Swapping side chains on a nanobody against a bacterial response regulator

The target was a bacterial response regulator, or possibly one domain of it.

Target sequence: MAVDDSLITLKKIELLFQELNCEVTYQARTGREAVSAYATVRPDIVSMDISMPDMDGIEATKRIIKIDPKALIIMVTSHGQEQMVMDAIAAGAKGYVLKPVKQEKLQQVVNGIVKKYLSA

Starting nanobody, numbered sequentially along the chain: QVQLVESGGGVVQAGGSLRLSCAASGSTLVIFFMAWYRQAPGNVRRLVAAIFMESGRTNYEDSVRGRFTISRDNAENTVSLQMNSLKPEDTAIYYCNVFEGPPGDYTGVDSWGQGTQVTVSS

In silico complex, binder last:
């Protein structure tokens, strides 16, 4: 699942995940939409933007973690502040990627999460 | 890969003190911050305290502010949590957490220790 209020950003994220052999099975444009869809979509990984209208990505992360404590959420955001990173990890995010999203950055974070949480 | 070893948990009476320690080893990345989380039975894991390794900036959950102190030892890659004036509601499994990544920005992933039990009896 990819979550961002920008259709252009959602397309970029989709293409980057495809290069990592990951399929984006659902695209949400708000944090509320992401929370509502999570249990039905059952994504292996969520890509979550922080700055969105209505419900921000940190609040959406907290709500998804209440639904599924094992949810694997990567923050993908323009916010690089120490407090924002800590708030995201405290909310239950497993990774953090600062925009602009480069292939190498996303690959490193996705590979780290797969190795730790999805390895059989 | 980073390896985290927690120690210092145990059983203590209300009003007592404990000191938790977490040693990080085997990291090939920059450790941006280390933290303590706790999970009581039937609850989600919640942040207790965190410290940024370069700046020394700290963050505390409101319920522990003034009672708990997080500190770092960069020479030993260790973080400690001094827990004073313990209450029965502090009973939980305490987990060490690190956030690490390549230098440059806060792009990275977390890692978790196995947890250490803290039990505060009334």
């Amino acid at each position: 699942m990819a979550v961002d209020d920008s259709l252009i950003t959602l397309k970029k994220i989709e293409l980057l995940f495809q290069e990592l052999n990951c399929e984006v099975t659902y695209q949400a444009r708000t944090g509320r939409e992401a929370v509502s869809a999570y249990a039905t979509v059952r994504p292996d990984i969520v890509s979550m933007d922080i700055s969105m209208p209505d419900m921000d990505g940190i609040e959406a992360t907290k709500r998804i973690i209440k639904i599924d404590p094992k949810a694997l959420i990567i923050m993908v955001t323009s916010h690089g502040q120490e407090q924002m990173v800590m708030d995201a990890i405290a909310a239950g995010a497993k990774g953090y990627v600062l925009k602009p999203v480069k292939q190498e950055k996303l690959q490193q974070v996705v590979n780290g999460i797969v190795k730790k949480y999805l390895s059989a | 890969q980073v390896q985290l070893v927690e120690s210092g948990g145990g059983v203590v009476q209300a009003g007592g003190s404990l000191r938790l320690s977490c040693a990080a080893s085997g990291s090939t990345l920059v450790i941006f911050f280390m933290a303590w989380y706790r999970q009581a039975p039937g609850n989600v894991r919640r942040l207790v305290a965190a410290i940024f390794m370069e700046s020394g900036r700290t963050n505390y959950e409101d319920s522990v502010r003034g009672r708990f102190t997080i500190s770092r030892d960069n020479a030993e890659n260790t973080v400690s949590l001094q827990m004073n004036s313990l209450k029965p509601e502090d009973t939980a499994i305490y987990y060490c957490n690190v956030f690490e990544g390549p230098p440059g920005d806060y792009t990275g992933v977390d890692s978790w220790g196995q947890g250490t039990q803290v039990t505060v009896s009334s």

All structures and binding outcomes described here were predicted by a model rather than measured.

Trial 1 made two swaps in the binder's CDR3 loop, F99->L and T107->I. The modelled interaction got much weaker. F99 had rested against the target's V85, I89 and Y96, while T107 had touched target V97 and K105 and hydrogen-bonded to the backbone of target L98. Leucine offers less surface than phenylalanine, and isoleucine lacks threonine's hydroxyl. Either loss could have mattered, but the variant could not be placed reliably on the target. The starting sequence remained the working design.

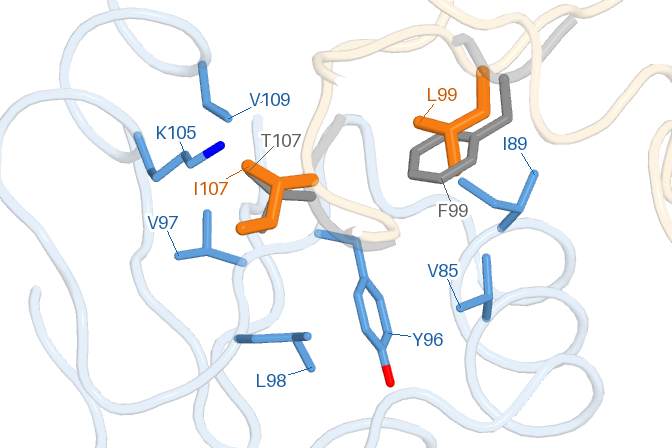
F99->L and T107->I near target I89, Y96 and L98, with old side chains in gray, new ones in orange and target residues in blue. The close-ups each come from a single predicted structure, whose polar contacts are dashed; only those that persist from model to model count as bonds in the text.

Trial 2 tried Y106->H in CDR3, and the score was about the same. The tyrosine had hydrogen-bonded to target E82 and lain against target E82 and V85. Histidine kept both neighbours and bonded to the backbone of target G80 instead. One polar ring apparently could stand in for another, but the swap was not kept.

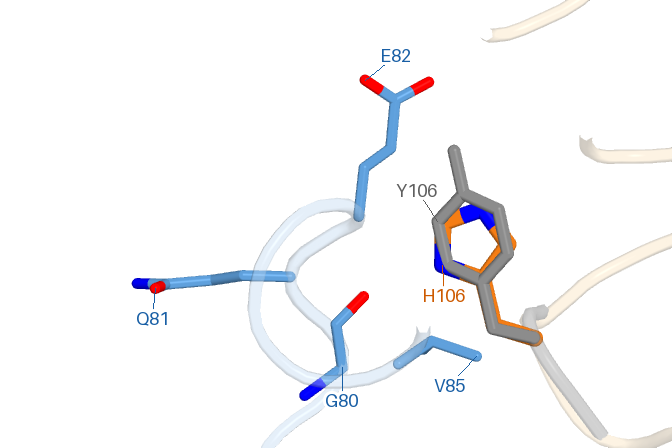
Y106->H beside target G80, E82 and V85.

Trial 3 paired S55->Y with R57->D in CDR2. The modelled interface deteriorated sharply. Binder R57 had formed a salt bridge with target E82 and a hydrogen bond with target Q83, whereas binder S55 had only grazed E82. No dependable binding arrangement emerged. Putting a negative charge near a glutamate was a plausible cause, although the bulky tyrosine may also have interfered. Both swaps were dropped.

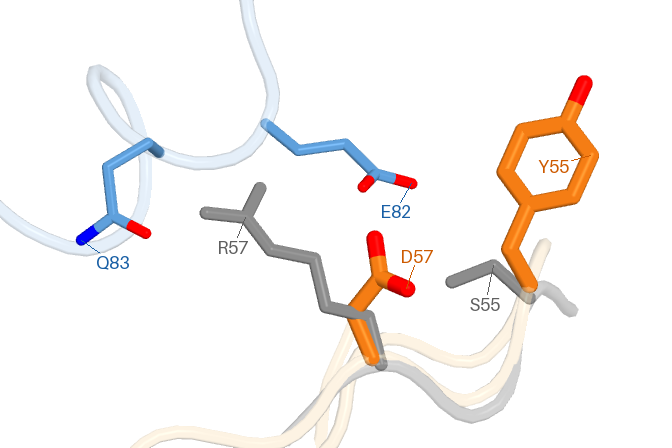
S55->Y and R57->D, overlaid on the working design's pose, near target E82 and Q83.

In trial 4, CDR3 received F99->I and P102->A. This variant was far inferior by the score and was set aside, its position on the target uncertain. It gave up the aromatic ring that had met target V85, I89 and Y96, along with a proline that had touched target Q108 and may have stiffened the loop. As in trial 1, the second swap prevented a verdict on F99 alone.

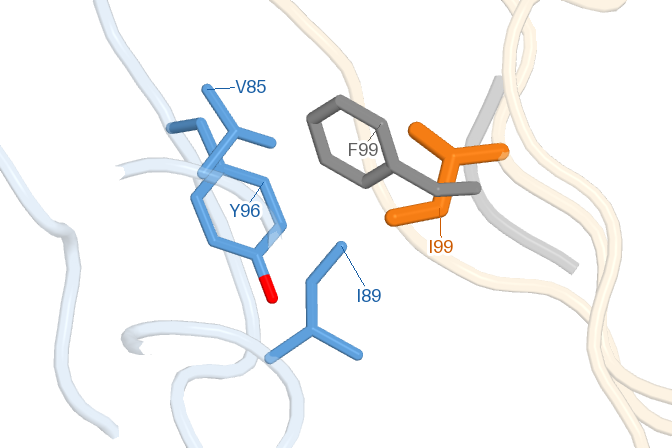
F99->I among target V85, I89 and Y96.

Trial 5 made the single CDR3 swap G108->N, which was expected to hurt binding greatly. The glycine had shared a backbone-to-backbone hydrogen bond with Y96, on a target strand. With asparagine, the model found no convincing complex. Close backbone pairing can leave little room for a side chain or require angles that favor glycine, and either would explain the result. The glycine stayed.

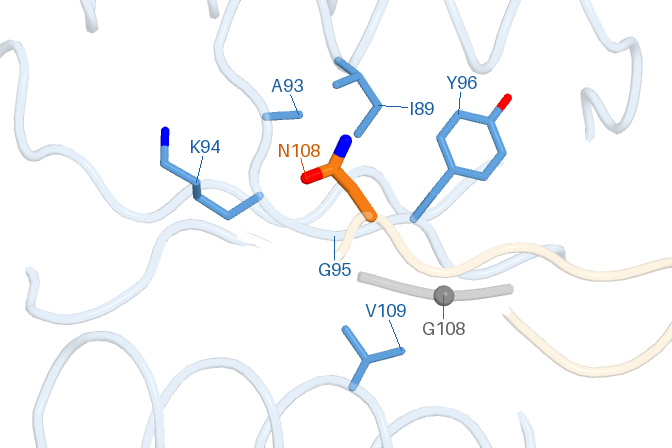
G108->N, overlaid on the working design's pose, beside target K94, G95 and Y96.

Trial 6 combined D105->Y and S111->N in CDR3, and the modelled interaction became far weaker. Binder D105 had touched target L98 and formed a salt bridge with target K105, and binder S111 had hydrogen-bonded to target K116. Tyrosine removed the negative charge, while asparagine changed the reach of a polar group. Disturbing either lysine contact might have been costly, though the new contacts could not be trusted. Neither swap was retained.

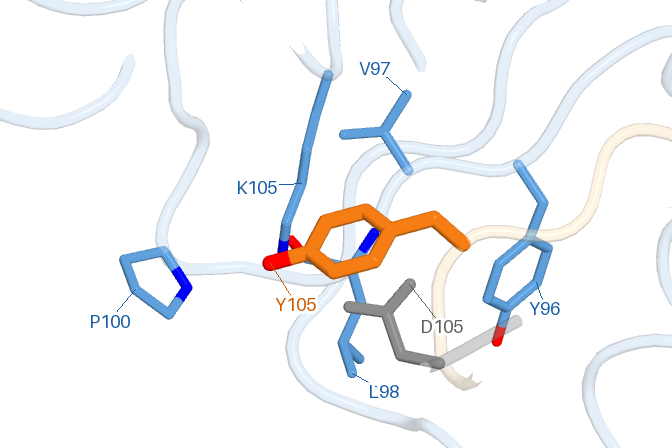
D105->Y, overlaid on the working design's pose, near target L98 and K105.

Trial 7 introduced F33->L in CDR1 and left the score essentially level. Like phenylalanine, leucine sat against target M86 and I89, suggesting that this hydrophobic patch did not require a ring. Nearby contacts shifted in both directions: binder Y37 lost touch with target A90, for example, while binder F52 reached target V85. The working design kept F33.

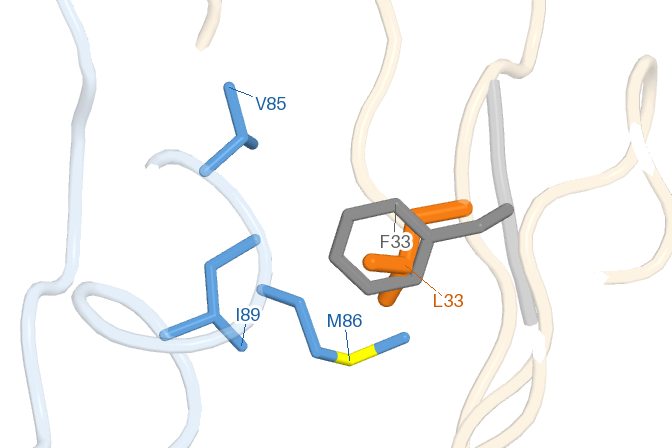
F33->L facing target V85, M86 and I89.

Trial 8 brought together F52->L in CDR2 and T107->P in CDR3. The modelled interface deteriorated badly, and the pair was discarded. F52 had covered target E82 and M86, and T107 had bonded to the backbone of target L98. Proline has neither a hydroxyl nor a backbone NH, so it may have disrupted the pairing along the target strand. With no reliable placement, that effect could not be separated from the loss of the F52 ring.

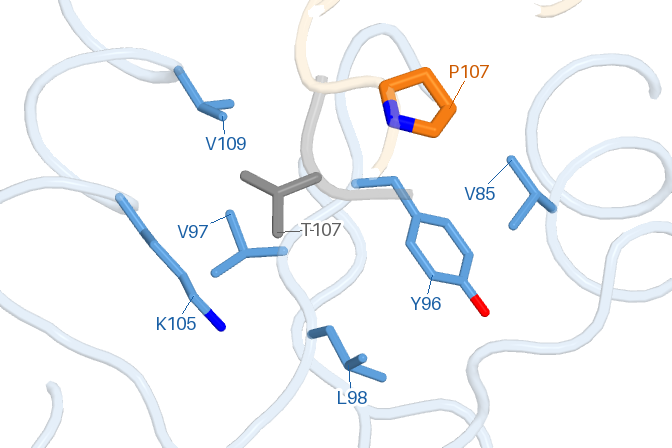
T107->P, overlaid on the working design's pose, alongside target V97, L98 and K105.

Trial 9 tested G108->Y and D110->N in CDR3. The result was much inferior by the score and was not adopted. Both original residues had made backbone hydrogen bonds to the target strand, G108 with Y96 and D110 with K94. The model could not settle on a complex for the variant. Given trial 5, replacing the glycine may have been enough, leaving the effect of D110->N unknown.

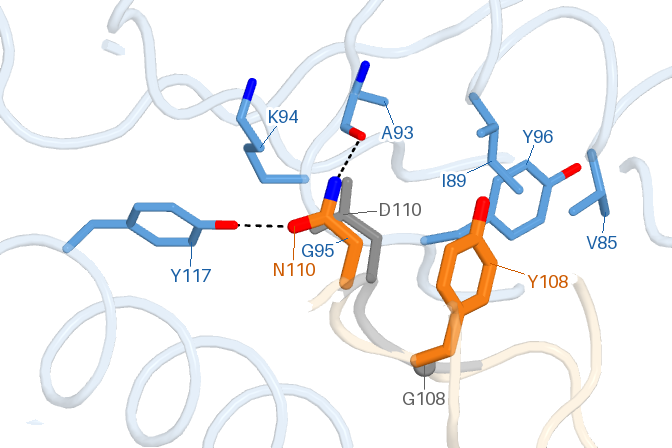
G108->Y and D110->N near target K94, Y96 and Y117.

Trial 10 made L29->F in CDR1 and N97->V in CDR3. The modelled interface improved, and both swaps entered the working design. Their own contacts explained little, since binder position 29 only brushed target Q108 and position 97 only brushed target I89, before and after. Elsewhere, binder Y37 moved its hydrogen bond from the backbone of target A90 to that of M86 and gained contact with target I89. The benefit may have been indirect, through a small change in how the binder sat.

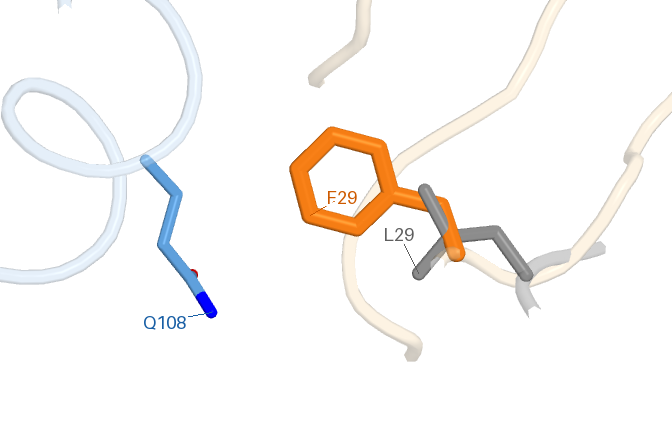
L29->F near target Q108.

Trial 11 applied D110->V in CDR3 to that new working design, and the modelled interaction got stronger. Valine preserved the aspartate's contacts with target I89 and K94, including the backbone pairing with K94, and added a backbone hydrogen bond to target Y117. Binder V97 also settled against target I89. A compact, nonpolar residue that favors strands probably suited this spot beside an isoleucine better than a carboxylate did. V110 was carried forward.

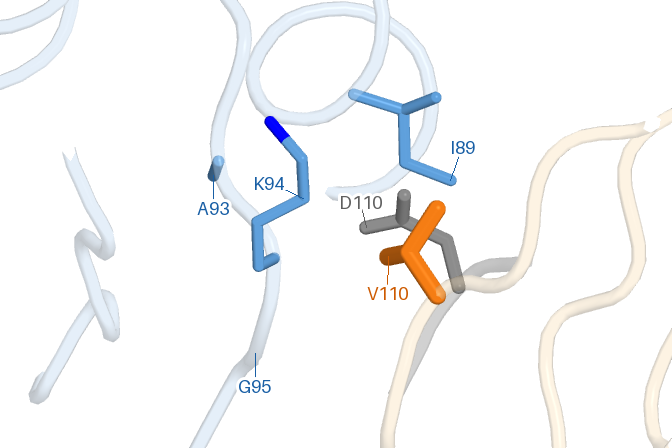
D110->V beside target I89, A93 and K94.

In trial 12, the CDR1 swap F33->Y was expected to make little difference. Tyrosine kept the contacts with target M86 and I89 but lost the one with V85. Binder S55 gained a hydrogen bond to target E82, while binder Y37 lost its bond to target M86. These changes seemed to offset each other, and phenylalanine remained.

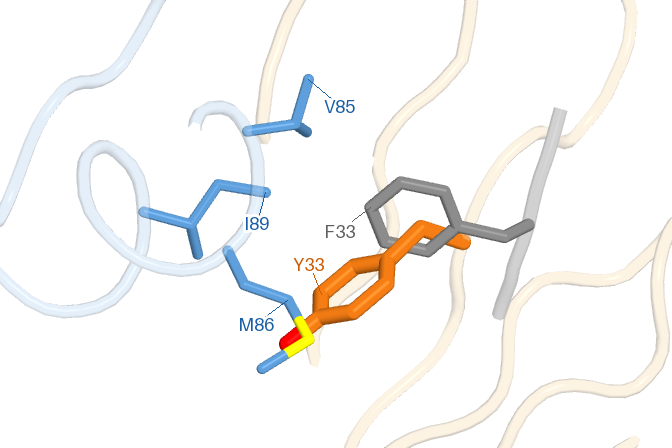
F33->Y facing target V85, M86 and I89.

Trial 13 enlarged a CDR3 side chain with V110->F. The variant was inferior by the score. The ring retained target I89 and K94 and also reached V85, A93, G95 and Y96. However, the hydrogen bond to target Y117 disappeared, as did binder V2's bond to target K116 and binder F33's contact with target M86. The extra bulk may have nudged other parts of the binder out of place, so touching more of the target was no advantage. Valine stayed.

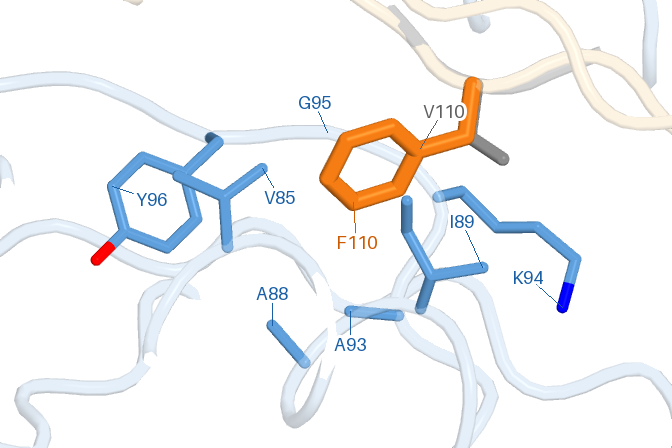
V110->F among target V85, I89, K94 and Y96.

Trial 14 paired F29->Y in CDR1 with V97->W in CDR3, and the modelled interaction got weaker. F29 had by now come to rest on target Q108, but tyrosine found no consistent partner. Tryptophan touched target I89 as valine had, while binder V2 and Y37 lost their hydrogen bonds to the target. Crowding by the large ring was one possible reason and the lost Q108 contact another. Neither swap was kept.

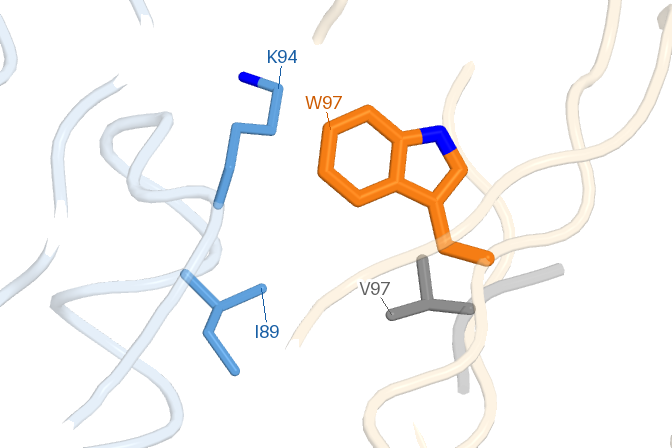
V97->W near target I89 and K94.

Trial 15 tried V109->I in the binder's CDR3, and the score hardly moved. The binder's valine had met a target helix at G112, I113 and the target's own V109. Isoleucine held two of those partners but lost I113. Its extra carbon brought no evident gain, and the working design was unchanged.

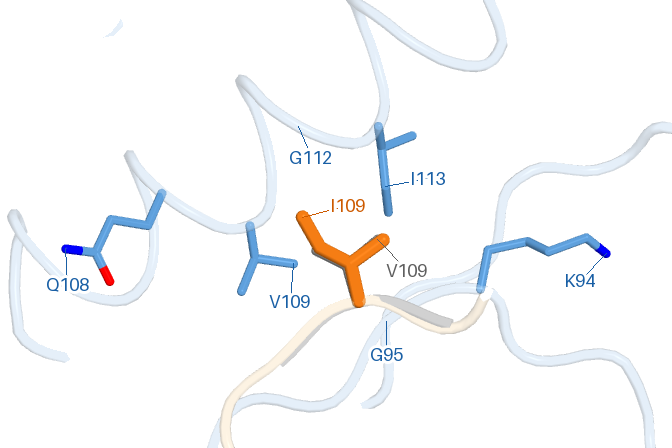
Binder V109->I against target V109, G112 and I113.

Trial 16 combined P103->S and V109->L in CDR3. This design was superior by the score, and both swaps were kept. Proline had only skimmed target K105, whereas serine hydrogen-bonded to it. Leucine maintained the contacts with target V109, G112 and I113, perhaps because it branches farther from the backbone than isoleucine. Binder Y106 also gained contacts with target V85 and L98. The new bond, the leucine's shape or both could have been responsible.

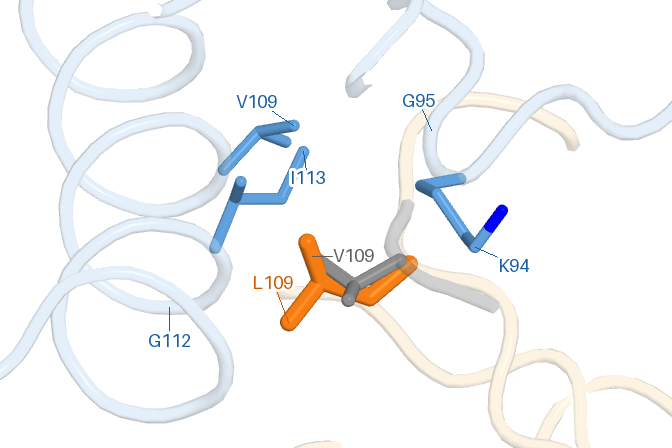
Binder V109->L against target V109, G112 and I113.

Trial 17 restored the original CDR1 residue with F29->L, and the modelled interaction was about as strong as before. Phenylalanine had leaned on target Q108, which leucine scarcely reached, so that contact appeared to count for little. This hinted that N97->V had mattered more in trial 10, although it was never tested alone. F29 stayed.

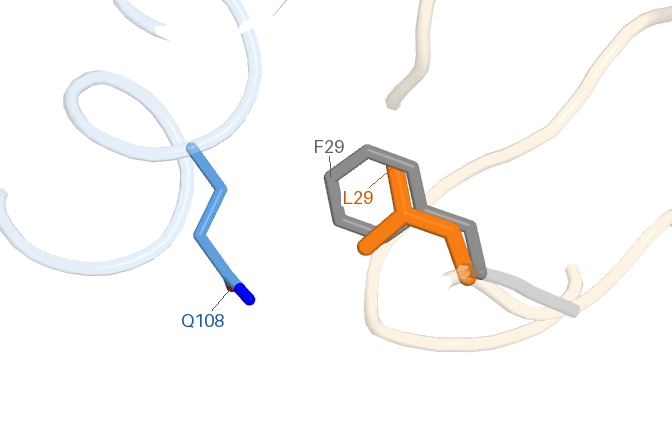
F29->L near target Q108.

The best design overall came from trial 16. It carried L29->F, N97->V, P103->S, V109->L and D110->V, was far superior to the start by the score, and had a confidently predicted interface.

Final sequence: QVQLVESGGGVVQAGGSLRLSCAASGSTFVIFFMAWYRQAPGNVRRLVAAIFMESGRTNYEDSVRGRFTISRDNAENTVSLQMNSLKPEDTAIYYCVVFEGPSGDYTGLVSWGQGTQVTVSS

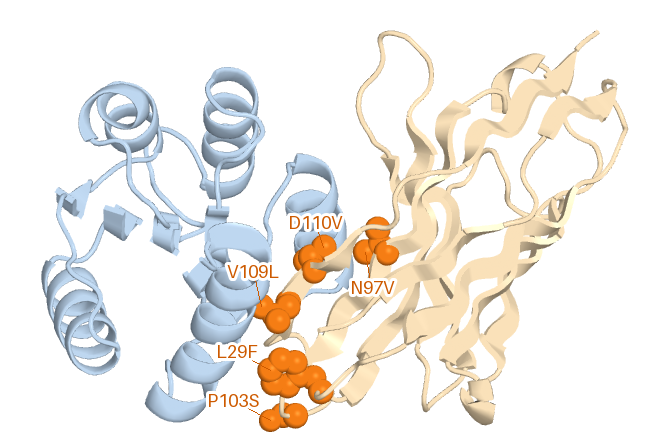
The final complex, with the target in pale blue, the binder in pale orange and side chains that differ from the start as orange spheres.

For this target, the predictions favored a CDR3 running along the strand from target K94 to L98, held by hydrogen bonds from binder T107, G108 and V110. They preferred glycine at binder position 108, an aliphatic side chain at 109 facing the target helix, and compact, nonpolar valine at 110 over aspartate or phenylalanine. The target's V85, M86 and I89 suited hydrophobic cover, with phenylalanine, leucine or tyrosine all serving at binder position 33. Binder position 106 accepted tyrosine or histidine. Around this core, the favored design gave the target's charged residues polar partners: R57 and N59 for target E82, S103 for target K105, and S111 for target K116.

The clearest things to avoid, by these predictions, were replacing binder G108 and putting a large ring at 110. Evidence from paired swaps also suggested caution with an acid at binder position 57, tryptophan at 97, tyrosine at 105, and the loss of F52, F99 or T107.